Biochemist: The target is a pentapeptide repeat-containing protein from an unclassified Leptolyngbya.

Target sequence: MTRLPMTGSAEAIAQQKAQKLLQIYGSGRKTFSTAKLVKGHLHVRSPNLEGVILRNAYLADIGLMGSNLAQAVLDGSNLGRADLSETNLMQASFIQANLSKANLNRANLREACLQGADLTDASLKGADLSYANLEGAILDIEMLSTANLYQAILPDGSVHP

Starting binder: DAETAISILFALLSILKDPPAEDLKEAKELLEYIMEKYKDSTSKNAKQIRSIAEHIMEQIEEIEKKQ

Predicted starting complex, target first:
């Protein structure tokens, strides 16, 4: 690990602290996740977000395309307009979350908990919602036309064949 | 900058799902630094950063209670 400069710049201090975190907690990792701004929105690539807990978090407009968020707990979080395309969200929980206008195309939502979630104007093209629970979710049923709904609980509480 | 801050926060989320045996003082100090840096910003990215940092701090506190 290269020693950071001893100067007082805020960026040098932050880099020094991040390097120390990797030394203490990183288990041999050379870097943390990466992020970049794309049209003013943060897009993040992280090694593995399985099981992370982010209840009631403000995540509007965030990009997490292709991320592994299996079993993540995002209850009550604001994910409006988020890019969650191609994510693994198997068994993730979005109870009462705001997913309005989110991109969930081709996401794996098998067994996900979406009770009471706001999916207004979200996109679910090619999503796998097998066994998911959509009871009380807000959505236009036409949004589900290309999704896999095998044994999903629909917004009205009925089970899709 | 915002890119660096958010990448650190998501790395911490990933690390804390399998909490380390070491004390979490350095993580808490970095979180406090990030929250202070963005405390007065009204930008959307700063709101994300503060929200995630606060959540991670709460998560650390829960881990410490179980120890």
């Amino acid at each position: 690990m290269t020693r950071l400069p001893m100067t007082g710049s805020a960026e040098a201090i932050a880099q020094q602290k991040a390097q120390k975190l990797l030394q203490i907690y990183g288990s041999g990792r050379k870097t943390f996740s990466t992020a970049k701004l794309v049209k003013g929105h943060l897009h993040v690539r992280s090694p593995n977000l399985e099981g992370v807990i982010l209840r009631n978090a403000y995540l509007a407009d965030i990009g997490l395309m292709g991320s592994n968020l299996a079993q993540a707990v995002l209850d009550g979080s604001n994910l409006g307009r988020a890019d969650l395309s191609e994510t693994n969200l198997m068994q993730a929980s979005f109870i009462q979350a705001n997913l309005s206008k989110a991109n969930l195309n081709r996401a794996n939502l098998r067994e996900a908990c979406l009770q009471g979630a706001d999916l207004t104007d979200a996109s679910l093209k090619g999503a796998d919602l097998s066994y998911a629970n959509l009871e009380g979710a807000i959505l236009d049923i036409e949004m589900l036309s290309t999704a896999n709904l095998y044994q999903a609980i629909l917004p009205d509480g009925s089970v899709h064949p | 900058d915002a890119e660096t801050a958010i990448s650190i926060l998501f790395a911490l989320l990933s690390i804390l799902k399998d909490p380390p045996a070491e004390d979490l003082k350095e993580a808490k100090e970095l979180l406090e630094y990030i929250m202070e840096k963005y405390k007065d910003s009204t930008s959307k990215n700063a709101k994300q950063i503060r929200s995630i940092a606060e959540h991670i701090m709460e998560q650390i506190e829960e881990i410490e209670k179980k120890q």

Structural biologist: Every structure and every change in binding here is a computed prediction, with no measurement to confirm it.

Biochemist: The first round is Q48I, in the binder's third helix. Q48 lies against the target's Y58 and hydrogen-bonds to the backbone of its A60. Does the mutation give the target a stronger partner than the starting design?

Structural biologist: Yes, a stronger predicted partner, so Q48I is carried forward. Isoleucine keeps the contact with the target's Y58 and reaches its L59 and I62. Covering those hydrophobic side chains probably repays the lost hydrogen bond.

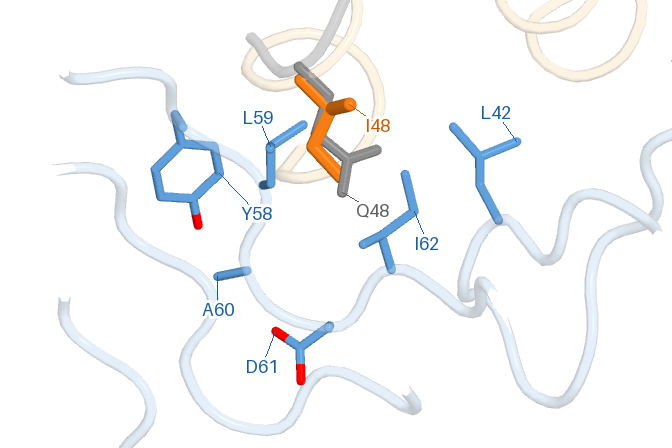
Q48I near the target's Y58, L59, A60 and I62, with the old side chain gray, the new one orange and target residues blue. The close-ups each come from a single predicted structure, whose polar contacts are dashed; the text goes by what most predictions agree on, which may be fewer bonds.

Biochemist: In the binder's first helix, F10 nestles among the target's V44, P47, L49 and L64. Does F10A make the binder stick better?

Structural biologist: No, predicted binding is worse than for the best design so far, so F10 stays. Alanine only grazes the target's V44 and L49, presumably leaving a hydrophobic pocket unfilled.

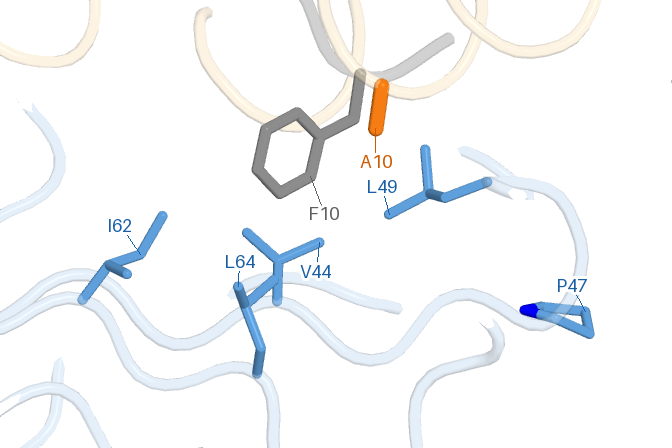
F10A with the target's V44, P47, L49, I62 and L64.

Biochemist: The binder's N-terminal D1 hydrogen-bonds through its backbone to the target's E11, with their negative charges close together. Is binding worse or better with D1P?

Structural biologist: Better, by prediction, and D1P joins Q48I. Proline rests against the target's E11 without an acidic side chain, so relief of charge repulsion is a likely reason.

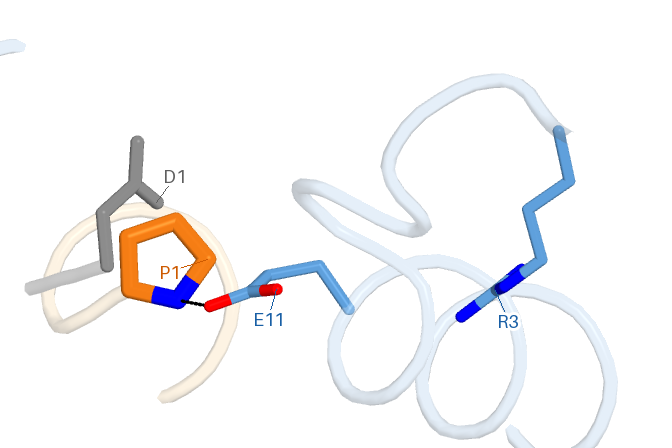
D1P with the target's R3 and E11.

Biochemist: K47R and H55I come together in the third helix. K47 touches the target's Y58, while H55 touches its L54 and A57 and hydrogen-bonds to its R55 backbone. Does the pair make a stronger partner?

Structural biologist: Yes, the modelled partner is stronger, and both mutations enter the best design so far. R47 still meets the target's Y58, and I55 keeps its L54 and A57 while giving up the hydrogen bond. Isoleucine may suit that nonpolar patch, but neither mutation can be credited separately.

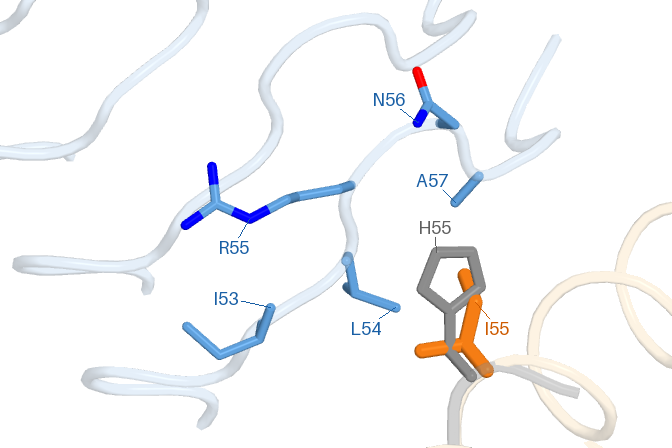
H55I beside the target's I53 through A57.

Biochemist: T4, in the first helix, only brushes the target's E11 and Q15. Does T4E improve the binder's grip?

Structural biologist: No, predicted binding stays roughly where it was, and T4 remains. Glutamate brings a like charge near the target's E11, yet the contacts don't explain why that carries no clear cost.

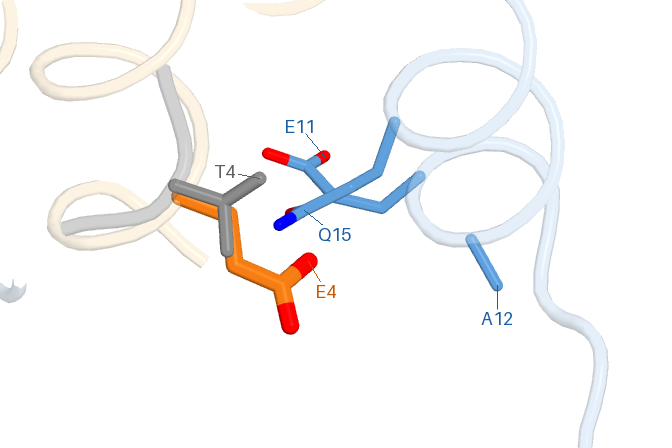
T4E with the target's E11, A12 and Q15.

Biochemist: Further along that helix, A11 sits against the target's F32. Is binding worse or better with A11D?

Structural biologist: Neither; the prediction is about the same, so A11 stays. Aspartate touches the target's L22, F32 and S33, hydrogen-bonding to the side chain and backbone of S33. However, the binder's S7 loses its bond to that backbone, and partly burying a charge may offset the gains.

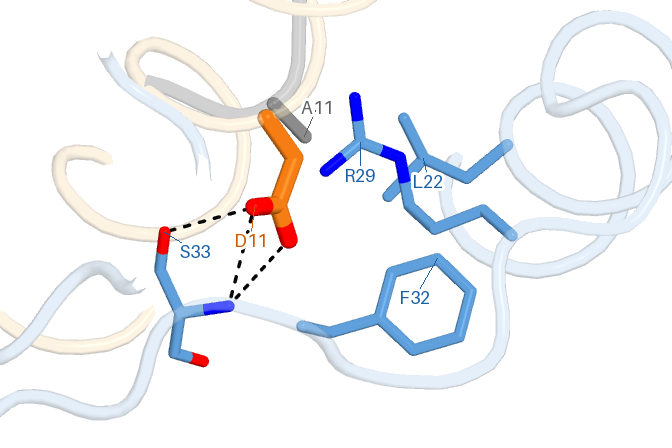
A11D with the target's L22, R29, F32 and S33.

Biochemist: In the binder's second helix, L30 contacts the target's A14, K17 and A18. Does L30S give the target a stronger partner?

Structural biologist: No, an equivalent one in the model, and it is not adopted. Serine hardly reaches the target's K17 and L21, and the binder's E29 loses its salt bridge to that lysine. Apparently these contacts contribute little.

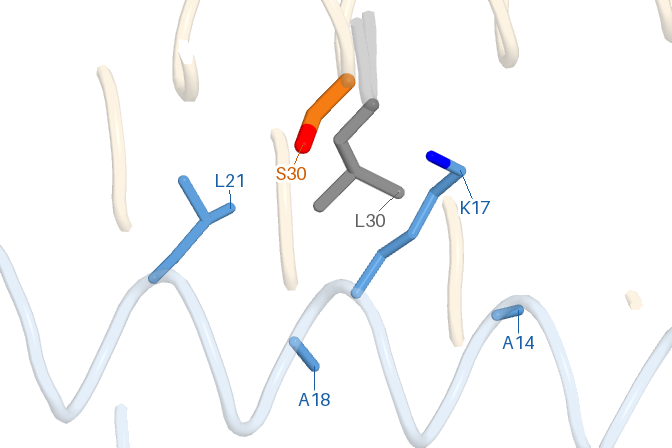
L30S with the target's A14, K17, A18 and L21.

Biochemist: Next are Y38F and N45P. Y38, in the second helix, has no lasting target contact. N45, in the third, touches the target's L42 and hydrogen-bonds to its G40 backbone. Do they make the binder stick better?

Structural biologist: No, computed binding stays about level, and neither is kept. F38 also makes no lasting contact, while P45 lies against the target's L37 and L42. That nonpolar contact may compensate for the missing hydrogen bond.

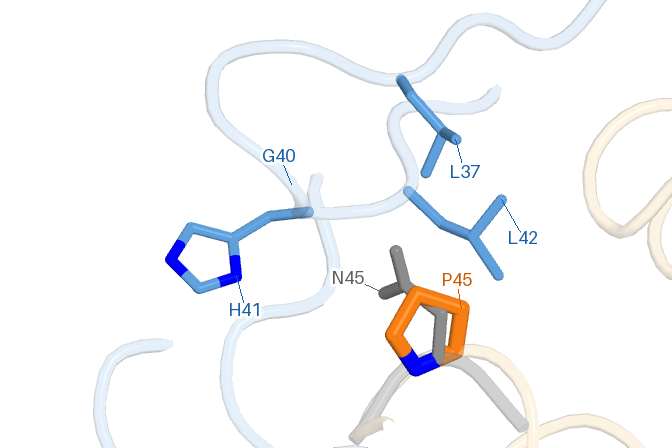
N45P with the target's L37, G40, H41 and L42.

Biochemist: Y33, in the second helix, leans on the target's A10 and A14. Is binding worse or better with Y33V?

Structural biologist: Neither, as predicted, so Y33 remains. Valine makes no persistent contact with the target, which suggests the tyrosine ring is dispensable.

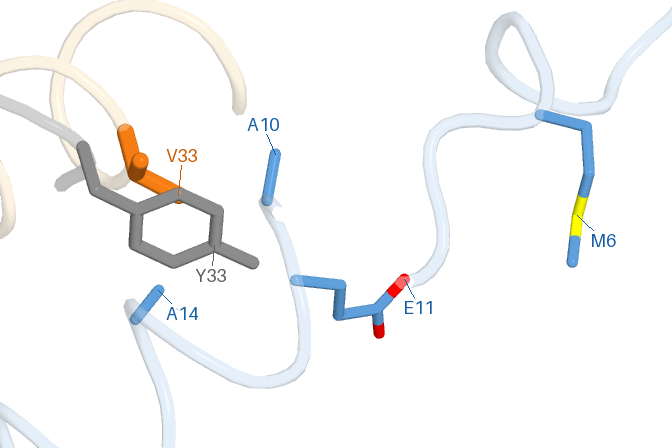
Y33V with the target's M6, A10, E11 and A14.

Biochemist: Y33N puts a polar amide in place of that same ring. Does the target get a stronger partner?

Structural biologist: No, the predicted partner is equivalent, and Y33N is set aside. Asparagine also fails to hold a target contact. With polar and nonpolar replacements both tolerated, this position looks peripheral.

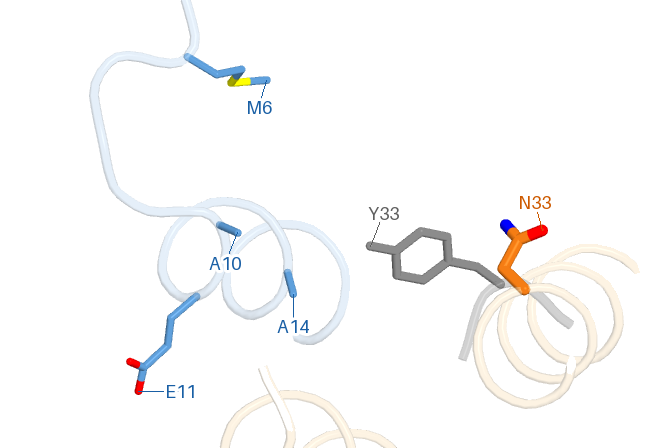
Y33N with the target's M6, A10, E11 and A14.

Biochemist: I15, in the first helix, touches the target's Y25. Does I15A tighten binding?

Structural biologist: No, modelled binding is much the same, and I15 stays. Alanine still reaches the target's Y25, so the extra bulk of isoleucine seems unnecessary.

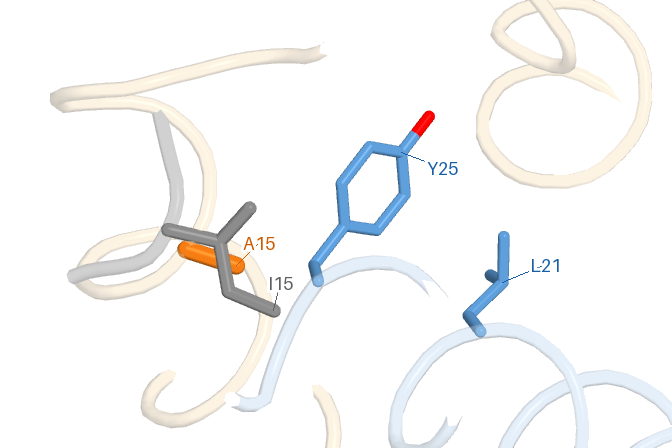
I15A with the target's L21 and Y25.

Biochemist: S51, in the third helix, sits against the target's Y58 and hydrogen-bonds to its backbone. Is binding worse or better with S51F?

Structural biologist: Far worse in the prediction, so S51 is retained. Phenylalanine contacts the target's A57 and Y58 but has no hydroxyl for the hydrogen bond. Its ring is probably also too bulky for a spot so close to the target's backbone.

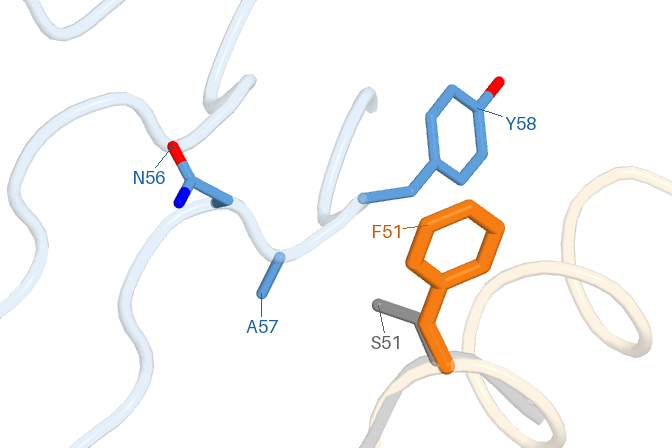
S51F with the target's N56, A57 and Y58.

Biochemist: L30E returns to the binder's leucine beside the target's A14, K17 and A18. Is this a stronger partner than the best design so far?

Structural biologist: No, it is predicted to be equivalent, so L30 stays. Glutamate trades the nonpolar contacts for a salt bridge with the target's K17. Since serine also makes little difference, neither interaction appears decisive.

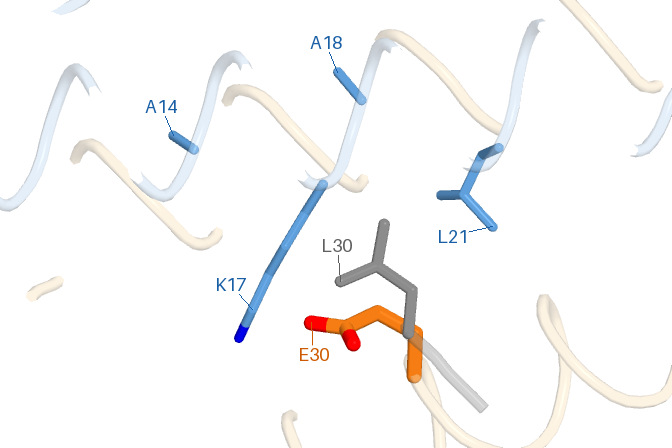
L30E with the target's A14, K17, A18 and L21.

Biochemist: E3, in the first helix, lies along the target's strand at A35, K36 and L37. Does E3M make the binder hold on better?

Structural biologist: No, expected binding is roughly unchanged, and E3 remains. Methionine touches the same residues, suggesting that the length of the side chain matters more than its charge.

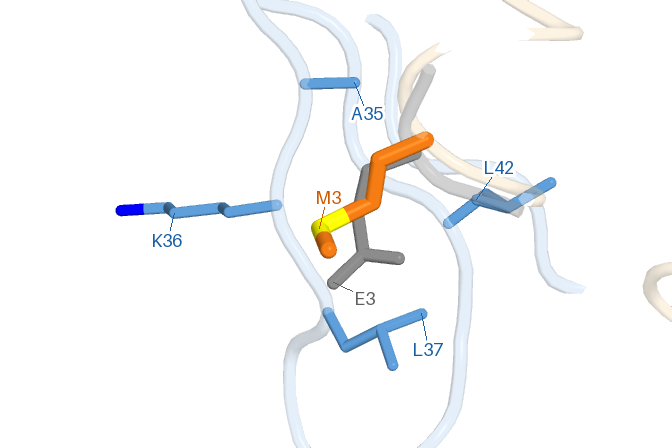
E3M with the target's A35, K36, L37 and L42.

Biochemist: In the best design so far, the binder's F10 contacts the target's V44, P47, L49, I62 and L64. Is binding worse or better with F10Y?

Structural biologist: Worse, according to the prediction, so F10 stays. Tyrosine keeps the target's V44, L49 and L64 but loses its P47 and I62, and the hydroxyl finds no hydrogen-bond partner on the target. Taken with alanine, this suggests a pocket that needs a large, wholly nonpolar side chain.

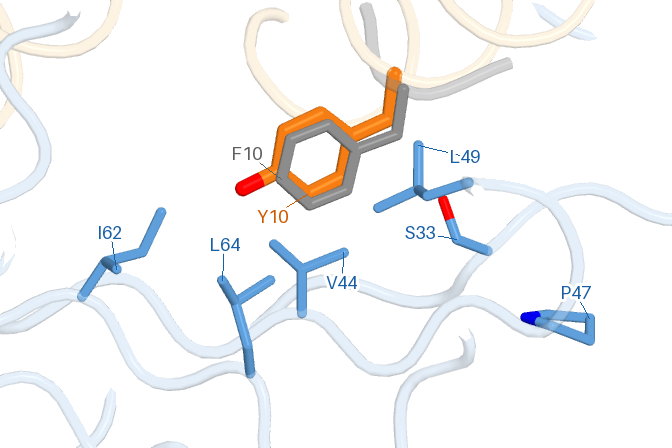
F10Y with the target's S33, V44, P47, L49, I62 and L64.

Biochemist: Now D23E comes with Y33F. D23, in the loop after the first helix, hydrogen-bonds through its backbone to the target's Y25, and Y33 touches the target's A10 and A14. Do they give a stronger partner?

Structural biologist: No, a weaker predicted partner, and both are dropped. E23 touches the target's L21 and Y25 without the hydrogen bond, and F33 meets its A10, E11 and A14. The binder's E22, L24 and E26 lose contacts with the target's I24, Y25 and K20, respectively. A disturbed loop may be responsible, though this round cannot separate the mutations.

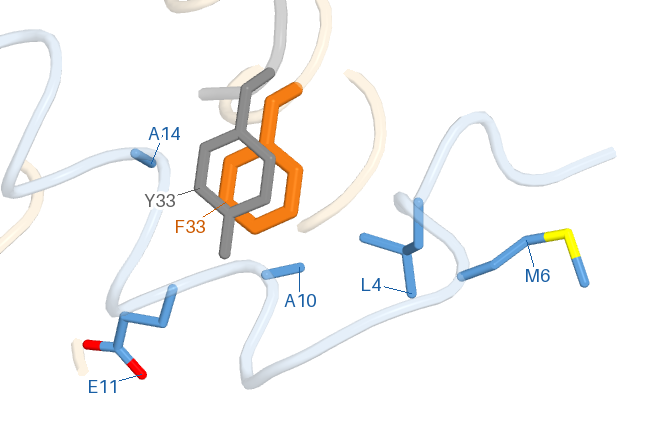
Y33F with the target's L4, M6, A10, E11 and A14.

Biochemist: Y33F is also paired with N45P, replacing the tyrosine by the target's A10 and A14 and the asparagine by its G40 and L42. Does that make the binder stick better?

Structural biologist: No, predicted binding stays about where it was, and neither is adopted. F33 has no stable target contact here, and P45 again meets the target's L37 and L42. This points toward D23E as the trouble in the previous round, although it is never tested alone.

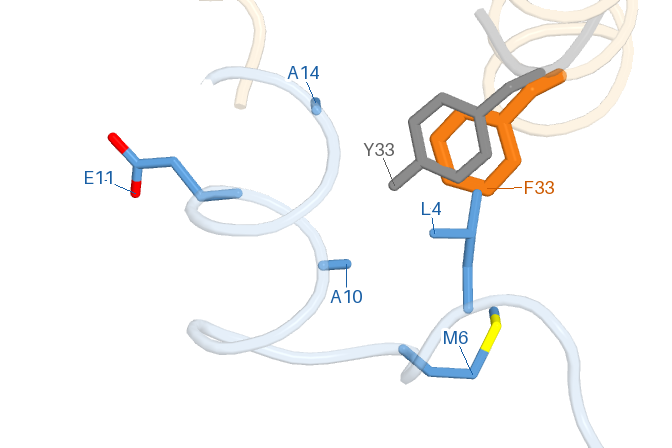
Y33F with the target's L4, M6, A10, E11 and A14.

Biochemist: Which design is best overall?

Structural biologist: The one carrying D1P, K47R, Q48I and H55I. It is predicted to bind far better than the starting design, with a confidently modelled interface.

Final binder: PAETAISILFALLSILKDPPAEDLKEAKELLEYIMEKYKDSTSKNARIIRSIAEIIMEQIEEIEKKQ

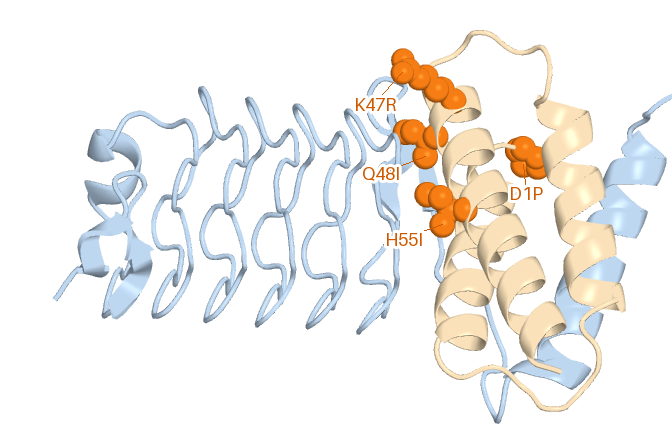
The whole final complex, with the target pale blue, the binder pale orange and side chains that differ from the start as orange spheres.

Biochemist: What does this target want from a binder?

Structural biologist: The predictions favor phenylalanine at binder position 10, filling the pocket formed by the target's V44, P47, L49, I62 and L64. They favor a small hydrogen-bonding serine at binder position 51, against the target's Y58 backbone, and hydrophobic isoleucine at 48, over the target's Y58 and L59. The binder's R47 and I55 are favored as a pair along the same stretch, and proline is preferred to aspartate at its position 1, beside the target's E11.

Binder positions 3, 4, 11, 15, 30, 33, 38 and 45 tolerate the replacements tried, and extra hydrogen bonds or salt bridges there bring no clear predicted gain. The predictions argue against shrinking the binder's F10 or giving it a hydroxyl, against a bulky ring in place of its S51 and, less certainly, against lengthening its D23 in the loop that meets the target's Y25.